# Side-chain swaps in a minibinder for the phage gp6-like head-tail connector protein

Target, phage gp6-like head-tail connector protein: MTLEELKLAMRIDHNFDDGFIQRLKDTAEDYIKDAVTLSPNRDAFFQNNPKFDTAVMFLVGAWYEQRVSSMDKALQEIPFGVTNFIQQFRGAYTDGI

Starting binder: SKSEELKKAIEKYEKKLQDAGDKYVDTLTAILKVERESKDEKELKKLSKKNSKDWAEEQKLSKKVSKLEKELKKNQ

Modelled complex:
């Protein structure tokens, strides 16, 4: 999933926050991958994966739209839908074949 | 010209905005690491407080840049 696709899903039509959104995207991708497996071959499983792209969109959206969040929100910032995707990935994961 | 002054101001505040965004992500990453590894409640509360401050600064700068961009559009 590209930054432009993510911005379209979030209905963002400016470029001045692109660095921030890109870092959130990278963080969300790493978080989901790390929650599934630490295998060095994991990237192939997540490439061209619409469920993974959807999970990333949910996680970035939650982090970005919580611009007025309390201090405790970061401890509970994983949407239930993302947790469900992570469980599905764990069940389906194979080592890069 | 007014347009060039606005472009310079936007560039200045975009750099500040990028720095603020970097701080928010760094703190968020630290929270996620502590939650995964130690679940140290005292450290999580400290980081969560910092994360809220970093977010608030990013939002303030984002609004500033947005206003400057609207003003630039009116002067073109």
């Amino acid at each position: 999933m590209t930054l432009e696709e993510l911005k379209l899903a979030m209905r963002i039509d400016h470029n001045f926050d692109d660095g921030f959104i890109q870092r959130l995207k990278d963080t969300a991708e790493d978080y989901i991958k790390d929650a599934v497996t630490l295998s060095p071959n994991r990237d192939a499983f997540f490439q061209n994966n619409p469920k993974f792209d959807t999970a990333v969109m949910f996680l970035v959206g939650a982090w970005y739209e919580q611009r007025v969040s309390s201090m405790d929100k970061a401890l509970q910032e994983i949407p239930f839908g993302v947790t469900n995707f992570i469980q599905q990935f764990r069940g389906a994961y194979t080592d890069g074949i | 010209s007014k347009s060039e002054e606005l472009k310079k101001a936007i560039e200045k505040y975009e750099k500040k905005l990028q720095d603020a965004g970097d701080k928010y992500v760094d703190t968020l990453t630290a929270i996620l690491k502590v939650e995964r590894e130690s679940k140290d409640e005292k450290e999580l509360k400290k980081l969560s407080k910092k994360n809220s401050k970093d977010w608030a600064e990013e939002q303030k700068l984002s609004k500033k840049v947005s206003k400057l961009e609207k003003e630039l559009k009116k002067n073109q």

Nothing here was measured in an experiment: all structures and binding effects are computational predictions.

## Around target Glu77 and Trp63

Trial 1 makes the swap Asn51Lys in the starting binder's second helix, where the asparagine has no steady target contact. With this swap, predicted binding is greatly enhanced, and the variant becomes the baseline. Lys51 lies against target Glu77 and forms a salt bridge with it. Binder Leu28 also reaches Glu77, while binder Trp55 leaves target Arg67. The lysine's length and positive charge probably explain the gain.

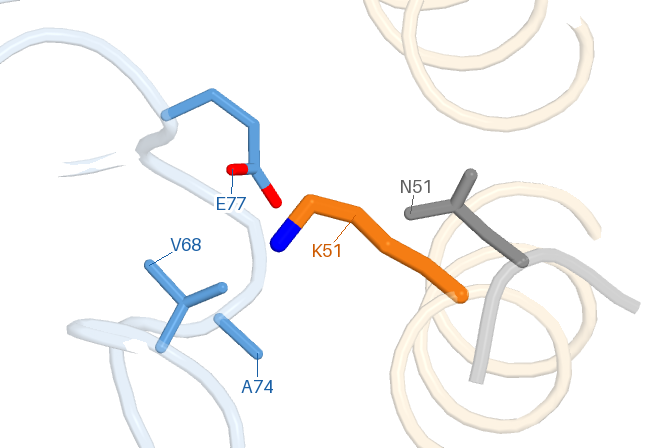
Asn51Lys near target Val68, Ala74 and Glu77, with the old side chain gray, the new one orange and target residues blue. In every panel, a dashed line is a polar contact in that particular model; only those that persist from model to model count as bonds in the text.

Trial 2 tests Leu28Val in the first helix, replacing a leucine that rests on target Trp63 and Glu77. The modelled hold on the target is far looser, and the baseline stands. No reliable pose emerges, so new contacts cannot be assigned. Valine is shorter and branches next to the backbone, and may fit poorly against the tryptophan ring.

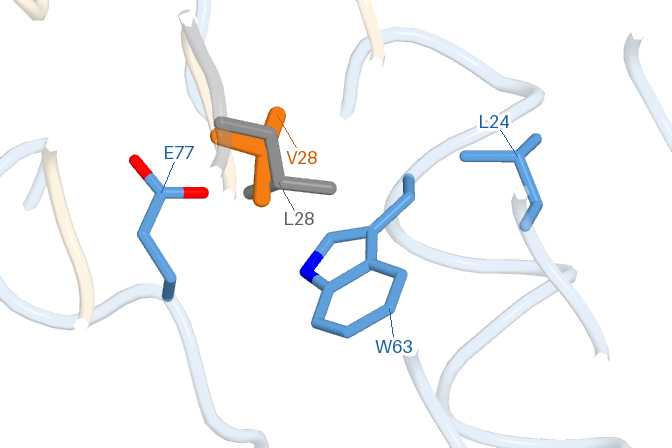
Leu28Val, overlaid on the baseline's pose, with target Leu24, Trp63 and Glu77.

Trial 3 introduces Tyr24Phe in the same helix. The tyrosine packs against target Phe20 and Leu24 and hydrogen-bonds to the backbone of target Trp63. The variant is expected to bind far more loosely and is dropped. It too cannot be docked with confidence. Only the hydroxyl is removed, which suggests that its hydrogen bond helps fix the binder in place.

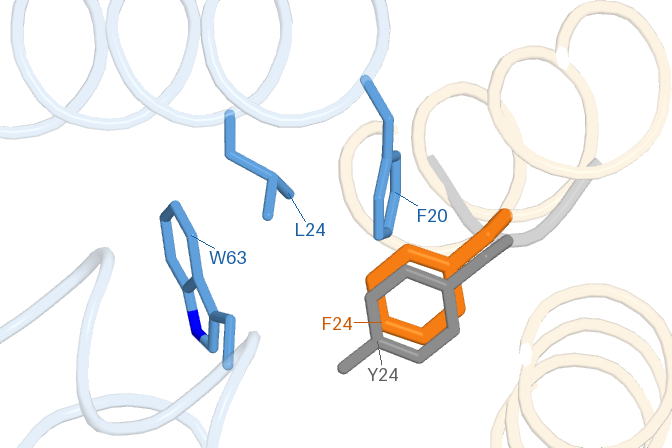
Tyr24Phe with target Phe20, Leu24 and Trp63.

## The second helix, facing target Asp17 and Tyr64

Trial 4 combines Glu41Met and Glu58His. Binder Glu41 has no stable contact, while Glu58 touches target Phe20 and sits near the like charge of target Asp17. Computed binding is enhanced, and both swaps enter the baseline. His58 stays on Phe20 and hydrogen-bonds to Asp17, Met41 grazes target Leu75, and binder Trp55 gains contact with Phe20. Trading repulsion for a hydrogen bond is a plausible cause, although neither swap is tested alone.

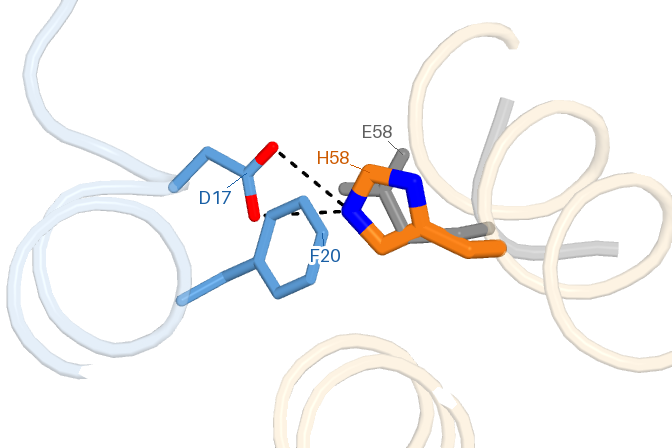
Glu58His with target Asp17 and Phe20.

Trial 5 makes Trp55His, where the tryptophan lies against target Phe20 and Tyr64. The predicted hold is neither tighter nor looser, so Trp55 stays. His55 hydrogen-bonds to the Tyr64 backbone and to target Gln66, which it also packs against. Elsewhere, binder Lys45 meets target Met71, and binder Tyr24 leaves target Leu24. The new polar contacts may offset the loss of the larger ring.

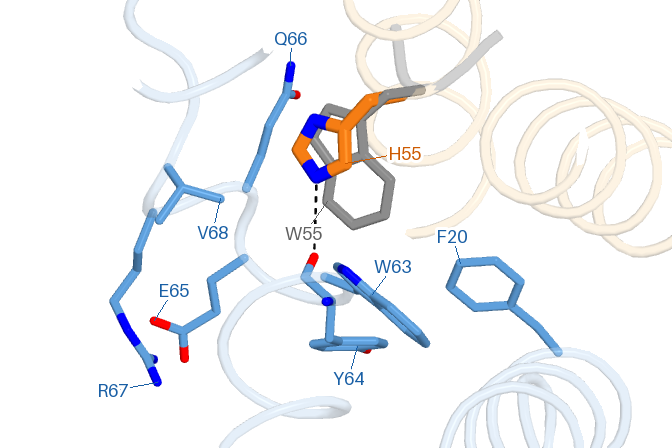
Trp55His with target Phe20 and the stretch from Trp63 to Val68.

Trial 6 pairs Thr29Gln, in the first helix, with Gln59Arg. Binder Thr29 only brushes target Thr27, and Gln59 makes no lasting contact. The pair is predicted to bind more tightly and joins the baseline. Gln29 hydrogen-bonds to Thr27, while Arg59 forms a salt bridge with target Glu65 and a hydrogen bond to the target's Tyr64 backbone. Binder Trp55 shifts from target Phe20 to bond with that backbone too, and binder Ser52 bonds to target Gln66. Both longer side chains reach polar partners, so either could contribute.

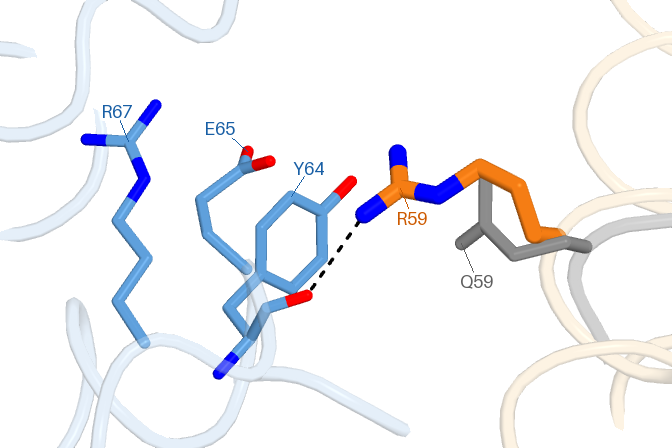
Gln59Arg with target Tyr64, Glu65 and Arg67.

Trial 7 combines Trp55His with Ser66Thr. Binder Trp55 now bonds to the target's Tyr64 backbone and lies on Glu65 and Gln66, and binder Ser66 touches target Phe16. Modelled binding appears unaffected, and neither swap is kept. His55 retains the backbone bond and the Gln66 contact, Thr66 hardly reaches Phe16, and binder Arg59 loses its backbone bond. Histidine, like tryptophan, has a ring NH to donate, which may be why the exchange is tolerated again.

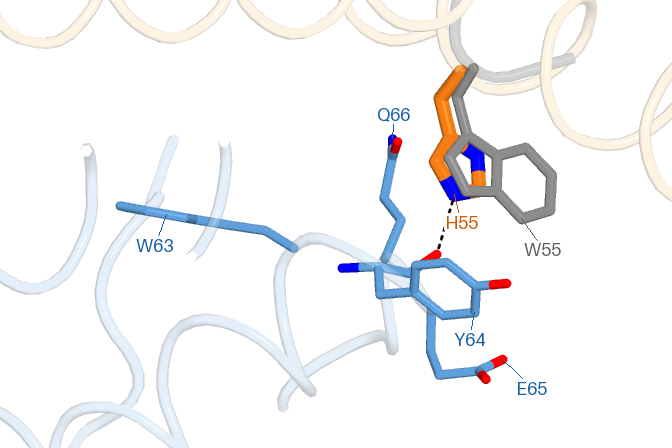
Trp55His with target Trp63, Tyr64, Glu65 and Gln66.

## Target Arg23, Trp63 and their neighbors

Trial 8 tests Asp22Thr and Ser48Leu. Binder Asp22 engages target Arg23 through a salt bridge and a backbone hydrogen bond, and Ser48 sits against target Ala74. The computed hold is looser, and the baseline is retained. Thr22 scarcely touches Arg23, Leu48 lies on target Glu77 instead of Ala74, and binder Ile31 loses contact with Glu77. The missing charge pair, or a bulky nonpolar group beside the glutamate, could be responsible.

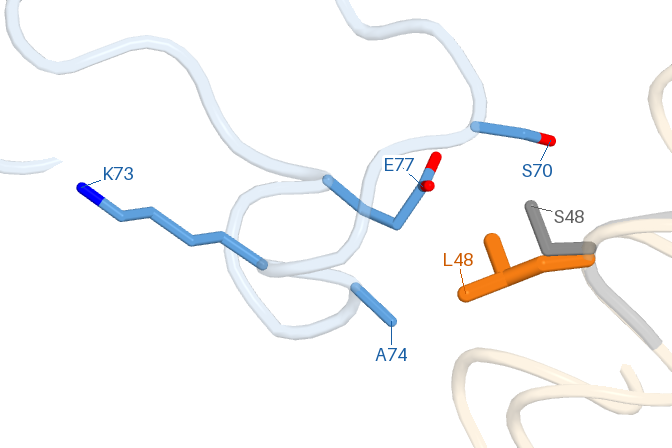
Ser48Leu with target Ser70, Lys73, Ala74 and Glu77.

Trial 9 makes Leu28Lys and Leu32Arg. Both leucines press on target Trp63, and Leu32 also contacts target Tyr31. The variant is expected to bind far more loosely and is set aside. It has no dependable pose. Burying charged groups against this aromatic patch is probably costly, though the effect cannot be divided between the swaps.

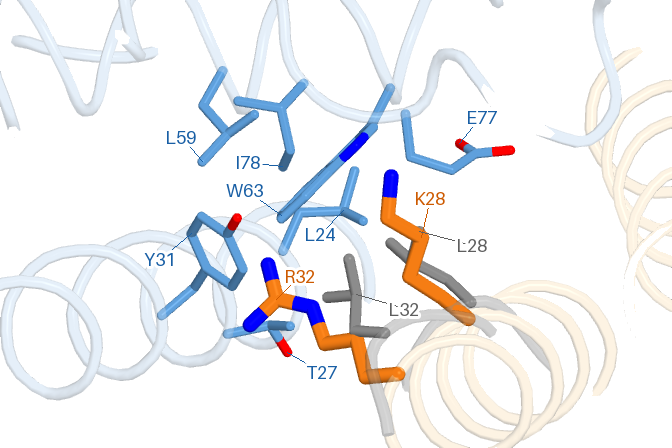
Leu28Lys and Leu32Arg, overlaid on the baseline's pose, near target Leu24, Tyr31 and Trp63.

Trial 10 pairs Leu32Arg with His58Met, replacing the leucine on target Tyr31 and Trp63 and the histidine that bonds to target Asp17 and touches Phe20. Predicted binding is greatly diminished, and the baseline is unchanged. Again the binder cannot be placed reliably. Arg32 is common to this trial and the previous one, making it a suspect, but methionine's side chain also cannot supply the hydrogen bond to Asp17.

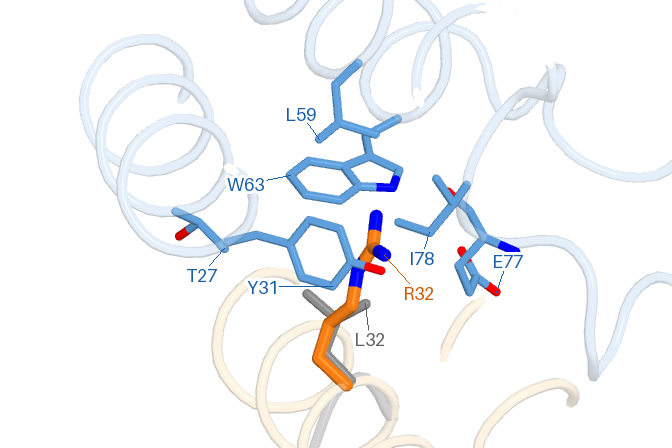
Leu32Arg, overlaid on the baseline's pose, near target Thr27, Tyr31 and Trp63.

Trial 11 introduces Leu28Ile and Gln29Glu, where the leucine contacts target Trp63 and the glutamine bonds to target Thr27. The modelled hold is looser, so neither is adopted. Ile28 still meets Trp63, and Glu29 keeps the Thr27 bond while adding a salt bridge to target Arg23. However, binder Trp55 and Arg59 both lose their bonds to the target's Tyr64 backbone. The local contacts do not explain the decline, though isoleucine branches like valine and may alter how the binder sits.

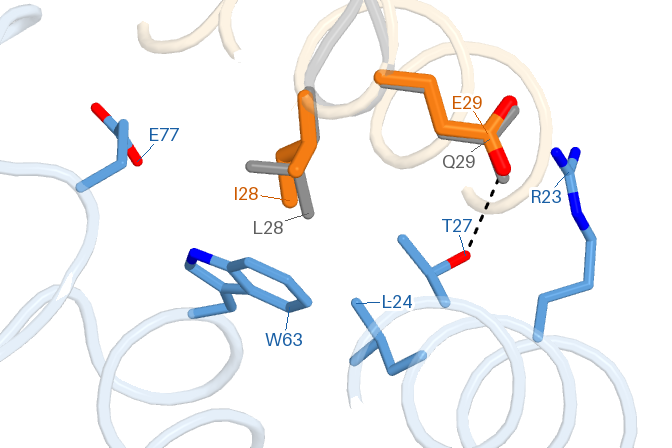
Leu28Ile and Gln29Glu near target Arg23, Thr27 and Trp63.

Trial 12 tests Leu17Val and Lys51Trp. Binder Leu17 rests on target Phe16, and Lys51 forms the salt bridge with target Glu77. The pair is predicted to bind more loosely and is not carried forward. Val17 remains on Phe16, while Trp51 packs against target Trp63 and Val68. Binder Ser62 gains contact with target Phe16 and Asp17, but binder Ser52 and Arg59 lose hydrogen bonds. Loss of the salt bridge would agree with trial 1, although the valine may contribute.

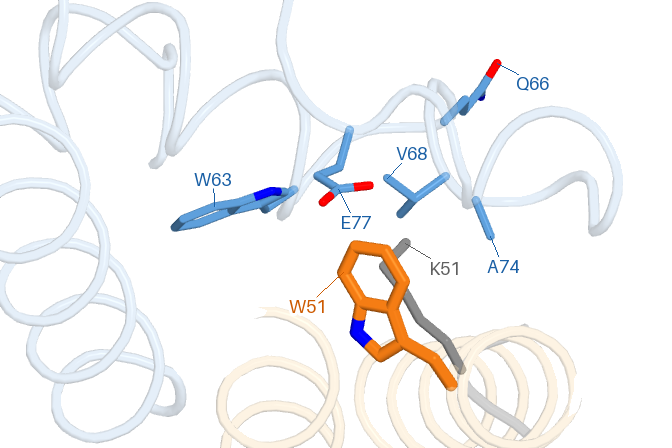
Lys51Trp near target Trp63, Val68 and Glu77.

Trial 13 makes Gln29Met alone, replacing the glutamine that hydrogen-bonds to target Thr27. Computed binding is diminished, and Gln29 stays. Met29 only skims target Arg23 and Thr27, and binder Arg59 loses its backbone bond. Methionine is similar in size but lacks the amide, so the position seems to need polarity as well as reach.

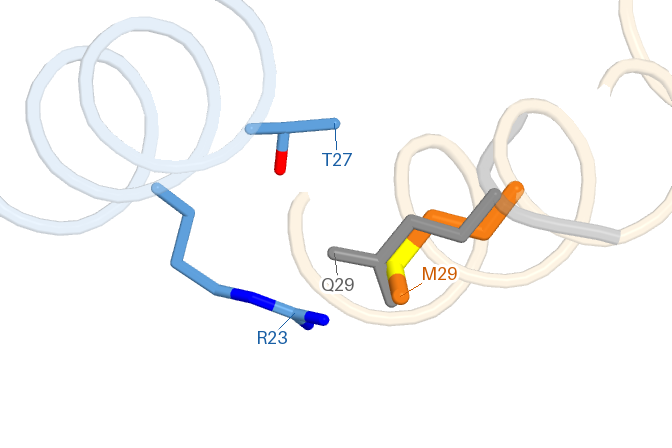
Gln29Met with target Arg23 and Thr27.

## Around target Phe20 and Phe16

Trial 14 combines Gly21Asn and Ser48Ala. Binder Gly21 makes only marginal contact with target Phe20, and Ser48 lies against target Ala74. The predicted hold is looser, and the baseline remains. Asn21 packs against Phe20 and bonds to target Asp17, while Ala48 touches target Leu75. Binder His58 loses its own bond to Asp17, and binder Asp22 and Ser52 also lose hydrogen bonds. The asparagine may crowd out existing contacts, but the loss of serine, shared with trial 8, could also matter.

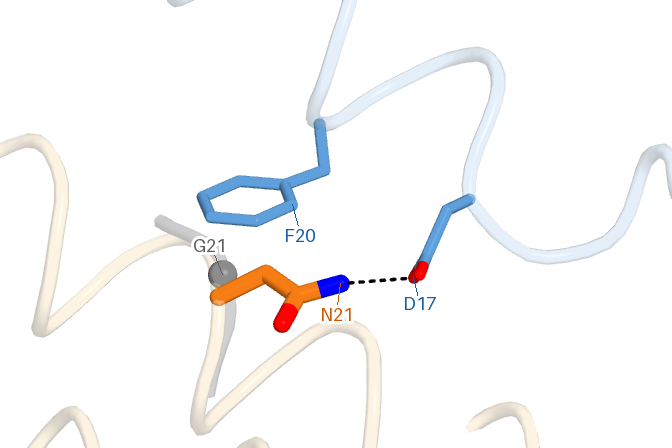
Gly21Asn with target Asp17 and Phe20.

Trial 15 tests Tyr24Ile and Ile31His. Binder Tyr24 contacts target Phe20, Leu24 and Trp63 and bonds to the Trp63 backbone, while Ile31 lies on target Glu77. The variant is expected to bind more loosely and is left behind. His31 stays on Glu77, which binder Leu28 and Leu32 now also touch, but Ile24 retains only Phe20. The missing hydroxyl again offers a likely reason, though the contacts do not show why this variant suffers less than Tyr24Phe.

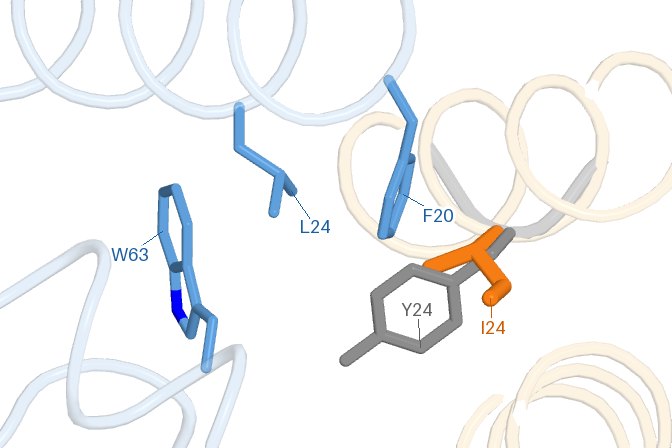
Tyr24Ile with target Phe20, Leu24 and Trp63.

Trial 16 makes Glu14Arg and Arg59Tyr. Binder Glu14 just reaches target Phe16, while Arg59 pairs with target Glu65 and bonds to the Tyr64 backbone. Modelled binding appears unaffected, and the baseline is kept. Arg14 lies on Phe16 and hydrogen-bonds to target Asn15, binder Glu69 leaves Phe16, and Tyr59 finds no steady partner. Either the gain at one site offsets the loss at the other, or Arg59 contributes little.

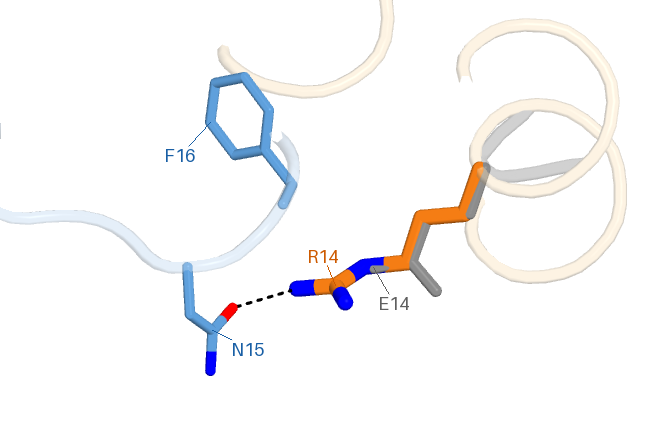
Glu14Arg with target Asn15 and Phe16.

## The whole interface

The best design is the baseline set in trial 6, carrying Thr29Gln, Glu41Met, Asn51Lys, Glu58His and Gln59Arg. It has a confidently modelled interface and is predicted to bind far better than the starting binder.

Final binder: SKSEELKKAIEKYEKKLQDAGDKYVDTLQAILKVERESKDMKELKKLSKKKSKDWAEHRKLSKKVSKLEKELKKNQ

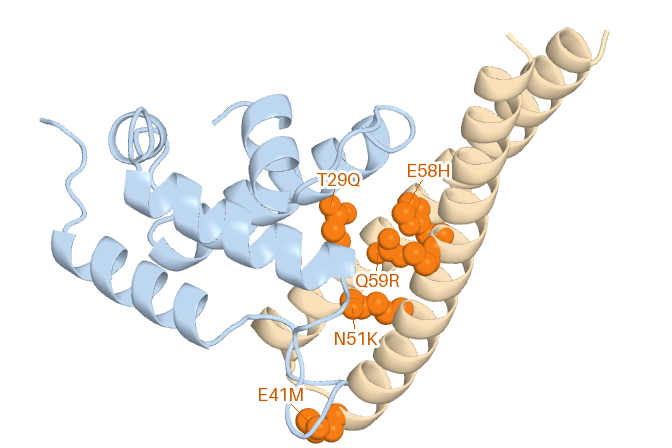
The final complex, with the target pale blue, the binder pale orange and side chains that differ from the start shown as orange spheres.

The predictions favor a nonpolar center on the binder's first helix: tyrosine at 24, whose hydroxyl can reach the target's Trp63 backbone, leucine at 28 against Trp63 and, less certainly, leucine at 32 against target Tyr31 and Trp63. Around it they favor matched polar groups, most clearly lysine at 51 for target Glu77 and glutamine at 29 for target Thr27. Paired swaps also support histidine at 58 for target Asp17 and aspartate at 22 for target Arg23. Position 55 accepts tryptophan or histidine, and the need for arginine at 59 is unresolved.

The predictions argue against removing the Tyr24 hydroxyl, shortening Leu28 or placing charges on the target's aromatic patch. More tentatively, they disfavor an acid at 58, a side chain added at Gly21 and nonpolar replacements for Ser48. A new contact is no guarantee of better predicted binding, particularly when established hydrogen bonds are lost with it.